Designing a minibinder against a Saprospiraceae metallopeptidase domain

How can a small protein grip a site that mixes an exposed strand edge, greasy patches and charges of both signs? Backbone groups need hydrogen-bond partners, nonpolar surfaces favor cover, and polar side chains are costly to pull out of water. The target posing this problem is a phage metallopeptidase domain-containing protein from a Saprospiraceae bacterium.

Target sequence: MVKYFLGLQLVLTLSGCIFTESDPIDELSSQKYPGVDSSLYAAFSMFEYEGNLRGFSIDLSNSGITASFTDIPEIHVAGQCRYDYLNRKSILIDSIYWHIASGLNRELIVFHELGHCYLDRDHLDTAFSNGICRSIMRSGTCCCQDAYNERNRKYYLDELFGINVKN

Starting binder, 82 residues: MTPLEKLVEAANSGLPKYARFYFSENRALELEFAKDENGKPIALIIFKNLSRKEKEELKKEILERLPEKIKEIAKFVSEFSM

Backbone model:
């Protein structure tokens, strides 16, 4: 008798607290980059930092670029940049690829899409003689993920932001 | 038939609401009959993984070949995927 009464009381208390606490924090987190999922803020901030180190003046919060997670229906697609017919720019990140990706491969996906949406870059599919990609703007899901590592990161970001990098 | 010719044929027929025509594994033209934010009909022509130069050339040819009723509602979209 007492066991069931206490159990019901605890359920009601937990339900009330959960609803009250989640909304204000999520709204404050989402405000730094309007229309951008807060899980992408670190990568957006890092793009600004690395571009500004290289002589840009990047301000993604005023760029109009939105970004969110979804299940992208095309298998083997990790992310997408879309320019709509009103010139609005949106980024989609595949939820499954994001979940399984390392921290640097999460950065790679976001930086590739910002390369399209912010830097207006096309795909660049060239490779070194050993088959390693020359640019993180290479198309496809297979191709740069092992090469984009701590040792090579500076080279790829210098290339992304157009610093004098020999191909 | 080229992807451009297939797109023009699909636009003429109006049959599929959505169709994709490949140049290669990930490079394509798409046609989608949709509505804008005000509910007016539009024909979205979507360039998938095409370079800026390719898009400029195709846009010119598409506008020359589209039926006039479709051209009046045609809108261009670009998508790049990883």
């Amino acid at each position: 008798m007492v066991k069931y009464f206490l159990g019901l009381q605890l359920v009601l208390t937990l339900s009330g607290c959960i609803f009250t606490e989640s909304d204000p924090i999520d709204e404050l987190s989402s405000q730094k980059y309007p229309g951008v999922d807060s899980s992408l803020y670190a990568a957006f901030s890092m793009f600004e930092y690395e571009g500004n180190l290289r002589g840009f003046s990047i301000d993604l919060s005023n760029s109009g670029i939105t970004a969110s997670f979804t299940d992208i229906p095309e298998i083997h697609v990790a992310g997408q940049c879309r320019y709509d017919y009103l010139n609005r720019k949106s980024i989609l990140i595949d939820s499954i690829y994001w979940h399984i990706a390392s921290g640097l491969n999460r950065e790679l996906i976001v930086f590739h899409e910002l390369g399209h949406c912010y830097l207006d870059r096309d795909h660049l599919d060239t490779a070194f003689s050993n088959g390693i990609c020359r640019s993180i703007m290479r198309s496809g899901t297979c191709c740069c993920q092992d090469a984009y590592n701590e040792r090579n990161r500076k080279y790829y970001l210098d290339e992304l932001f157009g610093i004098n990098v020999k191909n | 038939m080229t992807p451009l010719e297939k797109l023009v044929e699909a636009a003429n027929s109006g049959l599929p609401k959505y169709a994709r025509f490949y140049f290669s594994e990930n490079r394509a033209l798409e046609l989608e009959f949709a509505k804008d934010e005000n509910g007016k009909p539009i024909a979205l022509i979507i360039f998938k993984n095409l370079s800026r130069k390719e898009k400029e050339e195709l846009k010119k040819e598409i506008l020359e070949r589209l039926p006039e009723k479709i051209k009046e509602i045609a809108k261009f979209v670009s998508e790049f995927s990883m």

All structures and outcomes here are computed, and none has been measured in a laboratory.

At the start, the binder's fourth and last strand pairs with the target strand running through G79, C81 and Y83. Its terminal M82 reaches the target's helical residues L108, I109 and H112. Each step mutates the parent, meaning the best design so far, and is compared with it.

1. What does E79D do? The binder's E79, on the pairing strand, lies against target Q80 and R82, hydrogen bonding to the first and forming a salt bridge with the second. The variant ranks far lower and is dropped. Aspartate keeps the charge on a side chain one carbon shorter, so charge alone appears insufficient. No reliable pose emerges to show what is lost.

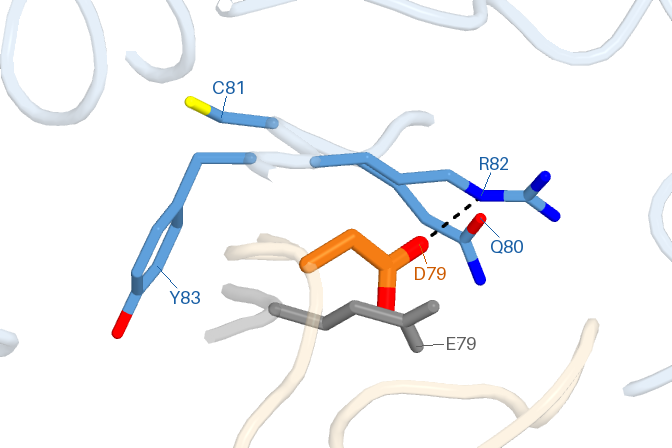
E79D beside target Q80, C81, R82 and Y83, with the old side chain gray, the new one orange and target residues blue. Throughout, dashed lines are the polar contacts of just the one model drawn; the text follows the consensus of the predictions, so the two can differ.

2. How does E37K/E79M fare? The binder's loop residue E37 forms a salt bridge with target R88, while its E79 engages target Q80 and R82. Predicted binding is weaker, so the parent stays. K37 finds no lasting partner, M79 touches only Q80, and binder S81 gains a hydrogen bond to that glutamine. Losing contact with both arginines may be the cost, but neither mutation can be blamed individually.

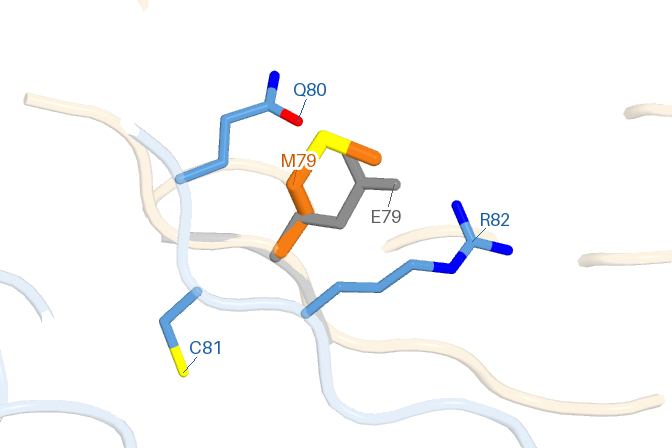
E79M with target Q80, C81 and R82.

3. What follows from N26Q/E37Y? Both sit in binder loops, where N26 grazes target S139 and E37 pairs with target R88. This variant ranks far worse and is set aside. Tyrosine cannot supply the negative charge that complements R88, but with two mutations and no dependable pose, the cause remains open.

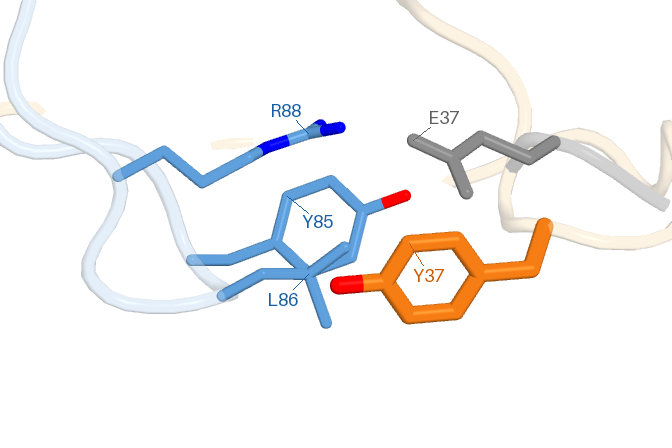
E37Y near target Y85, L86 and R88, with the variant overlaid on the parent's pose.

4. How does E79T compare? It replaces the binder glutamate that rests on target Q80 and R82 and bonds with both. The ranking is essentially unchanged, and the parent is retained. T79 has neither the salt bridge nor the hydrogen bond, yet still lies against both residues. Threonine's branched side chain suits strands, and the result suggests that fit across this pair matters more than charge.

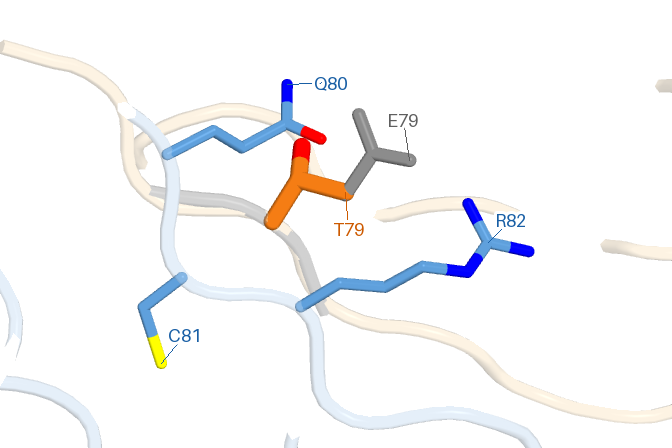
E79T alongside target Q80, C81 and R82.

5. What is the effect of V77T/F80K? On the pairing strand, binder V77 touches target R82 and D84, while binder F80 bonds to the backbone of target C81 and leans on H116. The pair ranks lower and is not kept. T77 now contacts D84 and Y85 but leaves R82. K80 preserves the old contacts and adds a salt bridge to target D122. That bridge may not repay the loss of nonpolar surface, though the two mutations' effects cannot be separated.

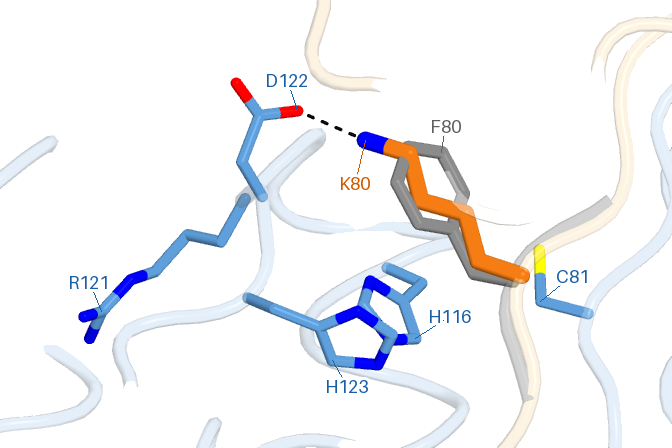
F80K among target C81, H116, R121, D122 and H123.

6. What comes of R52K/F80Y? R52, in the binder's second helix, hydrogen bonds to the backbone of target D120 and, through its own backbone, to D122. Binder F80 meets target C81 and H116. Predicted binding is stronger, and this becomes the parent. K52 keeps both bonds, settles against D120 and forms a salt bridge with D122. Y80 adds contact with target Y83, while binder M82 loses a backbone hydrogen bond to target E113. Better charge pairing, broader aromatic contact or both could account for the gain.

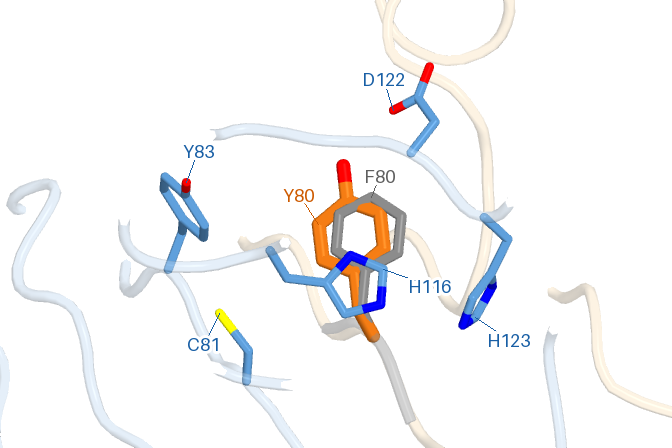
F80Y with target C81, Y83, H116, D122 and H123.

7. Where does Y80H leave the design? The binder's Y80 pairs with the backbone of target C81 and touches both Y83 and H116. The variant ranks worse, so tyrosine stays. H80 holds on to C81 and H116 but no longer reaches Y83, and binder M82 recovers its bond to target E113. The smaller, more polar ring probably fills this space less well.

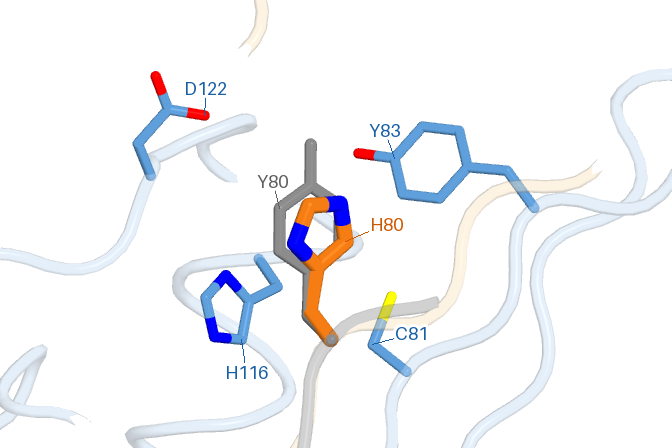
Y80H beside target C81, Y83, H116 and D122.

8. What happens with E79W? In the current parent, binder E79 lies across target Q80 and R82, with a salt bridge to the arginine. The mutant ranks lower and is discarded. W79 touches only R82, and binder V77 loses its contact with that residue, although binder K48 gains a salt bridge to target E74. The bulky ring may disturb its neighbors' fit. Like methionine, and unlike threonine, it contacts only one of glutamate's two partners.

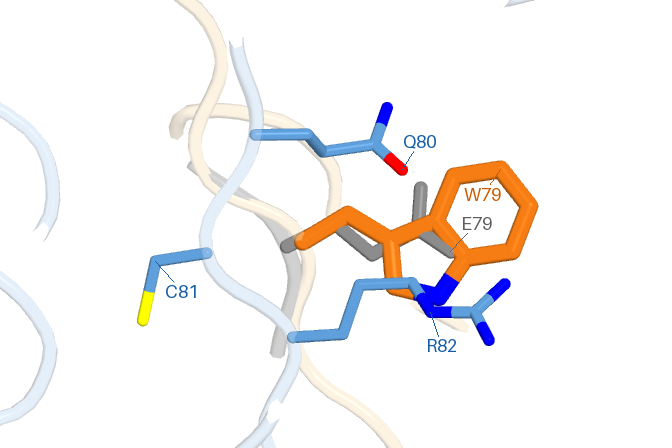
E79W next to target Q80, C81 and R82.

9. How does M82T perform? The binder's terminal methionine makes backbone hydrogen bonds with target A78 and G79 and nestles among L108, I109, H112 and T141. Predicted binding weakens, and methionine is retained. T82 keeps G79, H112 and T141 and hydrogen bonds to target E113, but loses A78, L108 and I109. A short polar side chain apparently cannot replace a long one that reaches the hydrophobic pair.

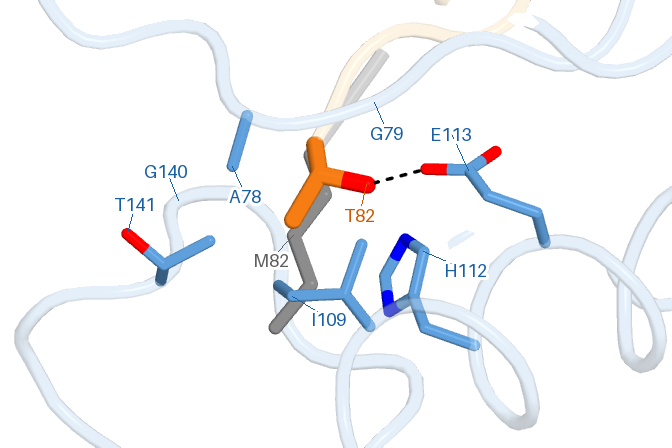
M82T amid target A78, G79, I109, H112, E113, G140 and T141.

10. What difference does S81T make? Binder S81, near the end of the pairing strand, touches target V77 and hydrogen bonds through its backbone to target H123. This design ranks higher and is carried forward. T81 keeps both contacts and also rests on target Q80, while binder K48 forms a salt bridge with target E74. The added methyl group plausibly improves the fit, and branching may steady the strand.

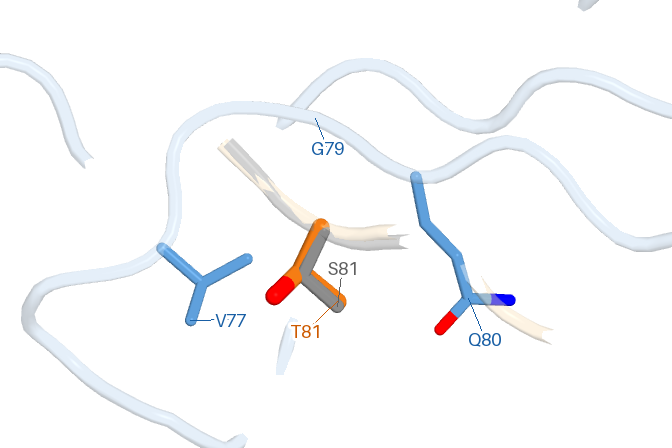
S81T with target V77, G79 and Q80.

11. What results from S78I? The binder's S78 engages target Y83 only through backbone hydrogen bonding between the paired strands. The variant ranks better and takes over as parent. I78 preserves that pairing and lays its side chain against the tyrosine. Binder Y80 trades its own Y83 contact for a hydrogen bond to target D122, and binder K52 sits against target D120. Isoleucine likely gives the aromatic ring a nonpolar partner while favoring strand geometry.

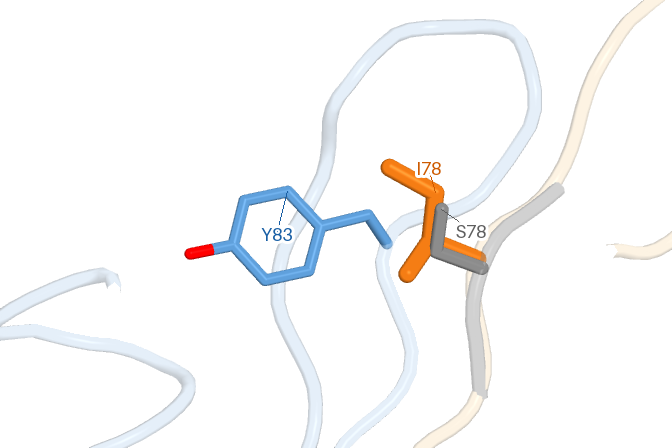
S78I beside target Y83.

12. How does the design respond to V77Y? Binder V77 now sits against target R82, D84 and Y85. Predicted binding is far weaker, and valine stays. Y77 touches the same three residues, but binder L44 loses target Y85, and binder E79 no longer rests on target R82 and lies near the like charge of target E74. The large ring seems to upset the surrounding interface.

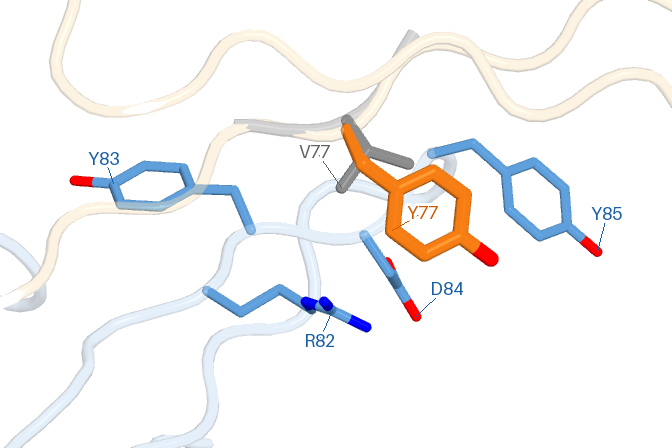
V77Y with target R82, Y83, D84 and Y85.

13. What about S51H/V77N? S51, in a binder loop, only brushes target D122, while binder V77 contacts target R82, D84 and Y85. The combination ranks worse and is left behind. H51 lies against target D122 and H123. N77 keeps D84 and hydrogen bonds to the Y85 backbone, but loses R82, as threonine did. A polar residue may suit this spot poorly, although both polar substitutions came with a second mutation.

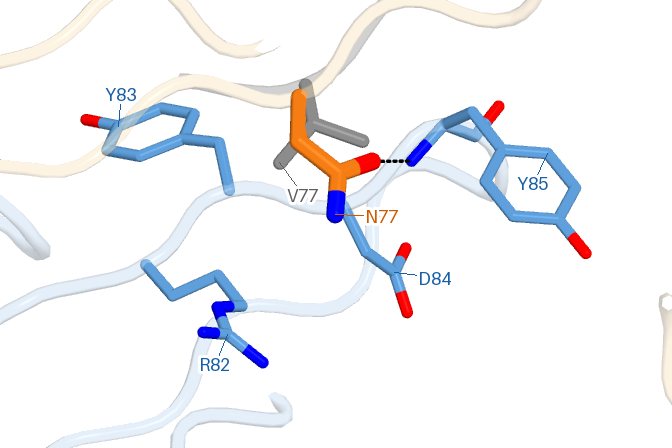
V77N near target R82, Y83, D84 and Y85.

14. What does L50Y bring? The binder's loop residue L50 makes only glancing contact with target D122. The variant ranks lower, leaving the parent in place. Y50 remains just as peripheral. Binder S51 and K52 settle against target D122, and binder Y80 takes over the contact with target Y83 from I78. These indirect shifts do not clearly explain the decline.

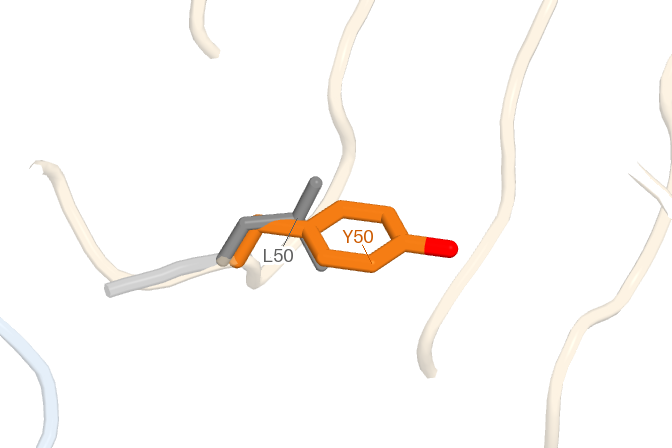
L50Y, with no target residue near enough to be drawn.

15. How does I78Q turn out? Binder I78 meets target Y83 with both its backbone and its side chain. With glutamine, predicted binding is weaker, so isoleucine remains. Q78 keeps the backbone pairing but loses the side-chain contact, while binder S51 gains contact with target D122. Serine also lacked that side-chain contact, which supports the inference that nonpolar cover for Y83 helps.

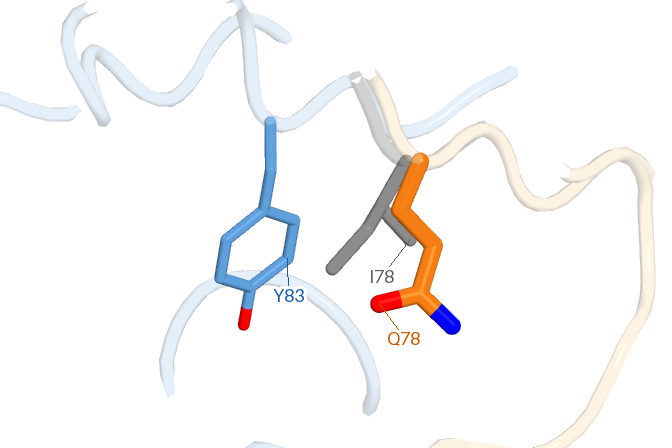
I78Q beside target Y83.

16. What is the outcome of K75M? K75, early in the binder's pairing strand, lies against target Y85. The variant ranks far lower and is not adopted. The binder takes a different pose, with M75 against target R82, Y83 and D84. Removing the charge may make another arrangement competitive, though the contacts do not establish why the binder moves.

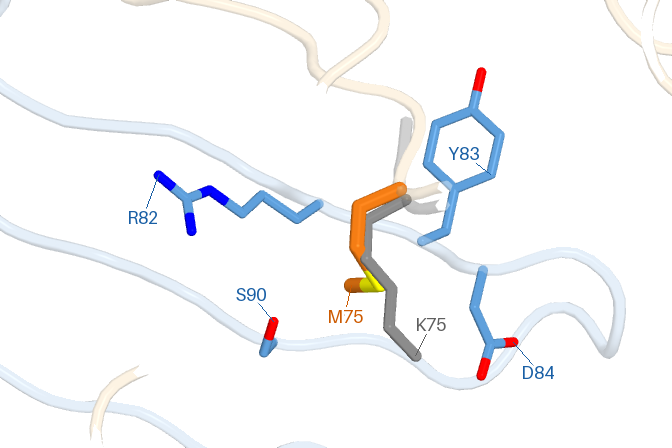
K75M with target R82, Y83, D84 and S90, with the parent overlaid on the variant's pose.

The best design is the one from step 11, carrying R52K/S78I/F80Y/S81T. It ranks far higher than the starting binder, and its interface is predicted with confidence.

Final sequence: MTPLEKLVEAANSGLPKYARFYFSENRALELEFAKDENGKPIALIIFKNLSKKEKEELKKEILERLPEKIKEIAKFVIEYTM

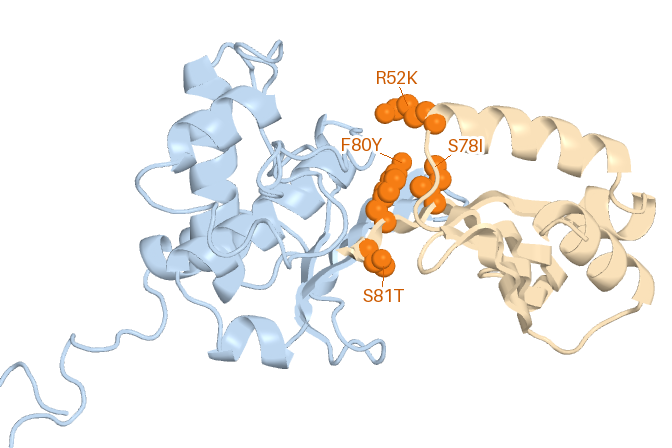
The whole final complex, with the target pale blue, the binder pale orange and side chains that differ from the start as orange spheres.

For this target, the predictions favor a paired strand whose side chains fit their neighbors closely. Binder positions 78, 80 and 82 supply the backbone bonds to target Y83, C81, G79 and A78. Position 78 does best with a branched hydrophobe against Y83, position 80 with tyrosine reaching H116 and D122, and position 82 with a long nonpolar side chain against L108 and I109. Between them, the favored binder residues are compact valine at 77, glutamate or threonine at 79 across target Q80 and R82, and threonine at 81.

Around the strand, binder I42, L44 and K75 cover target Y85. Binder R20 and K48 pair with target E74, binder E37 with target R88, and binder K52 with target D122, though none of these bridges is tested alone. The predictions argue against large rings at binder positions 77 and 79, aspartate at 79, tyrosine at 50 and methionine at 75. They also disfavor trading nonpolar contact at 78, 80 or 82 for a more polar side chain, even one that offers a new hydrogen bond.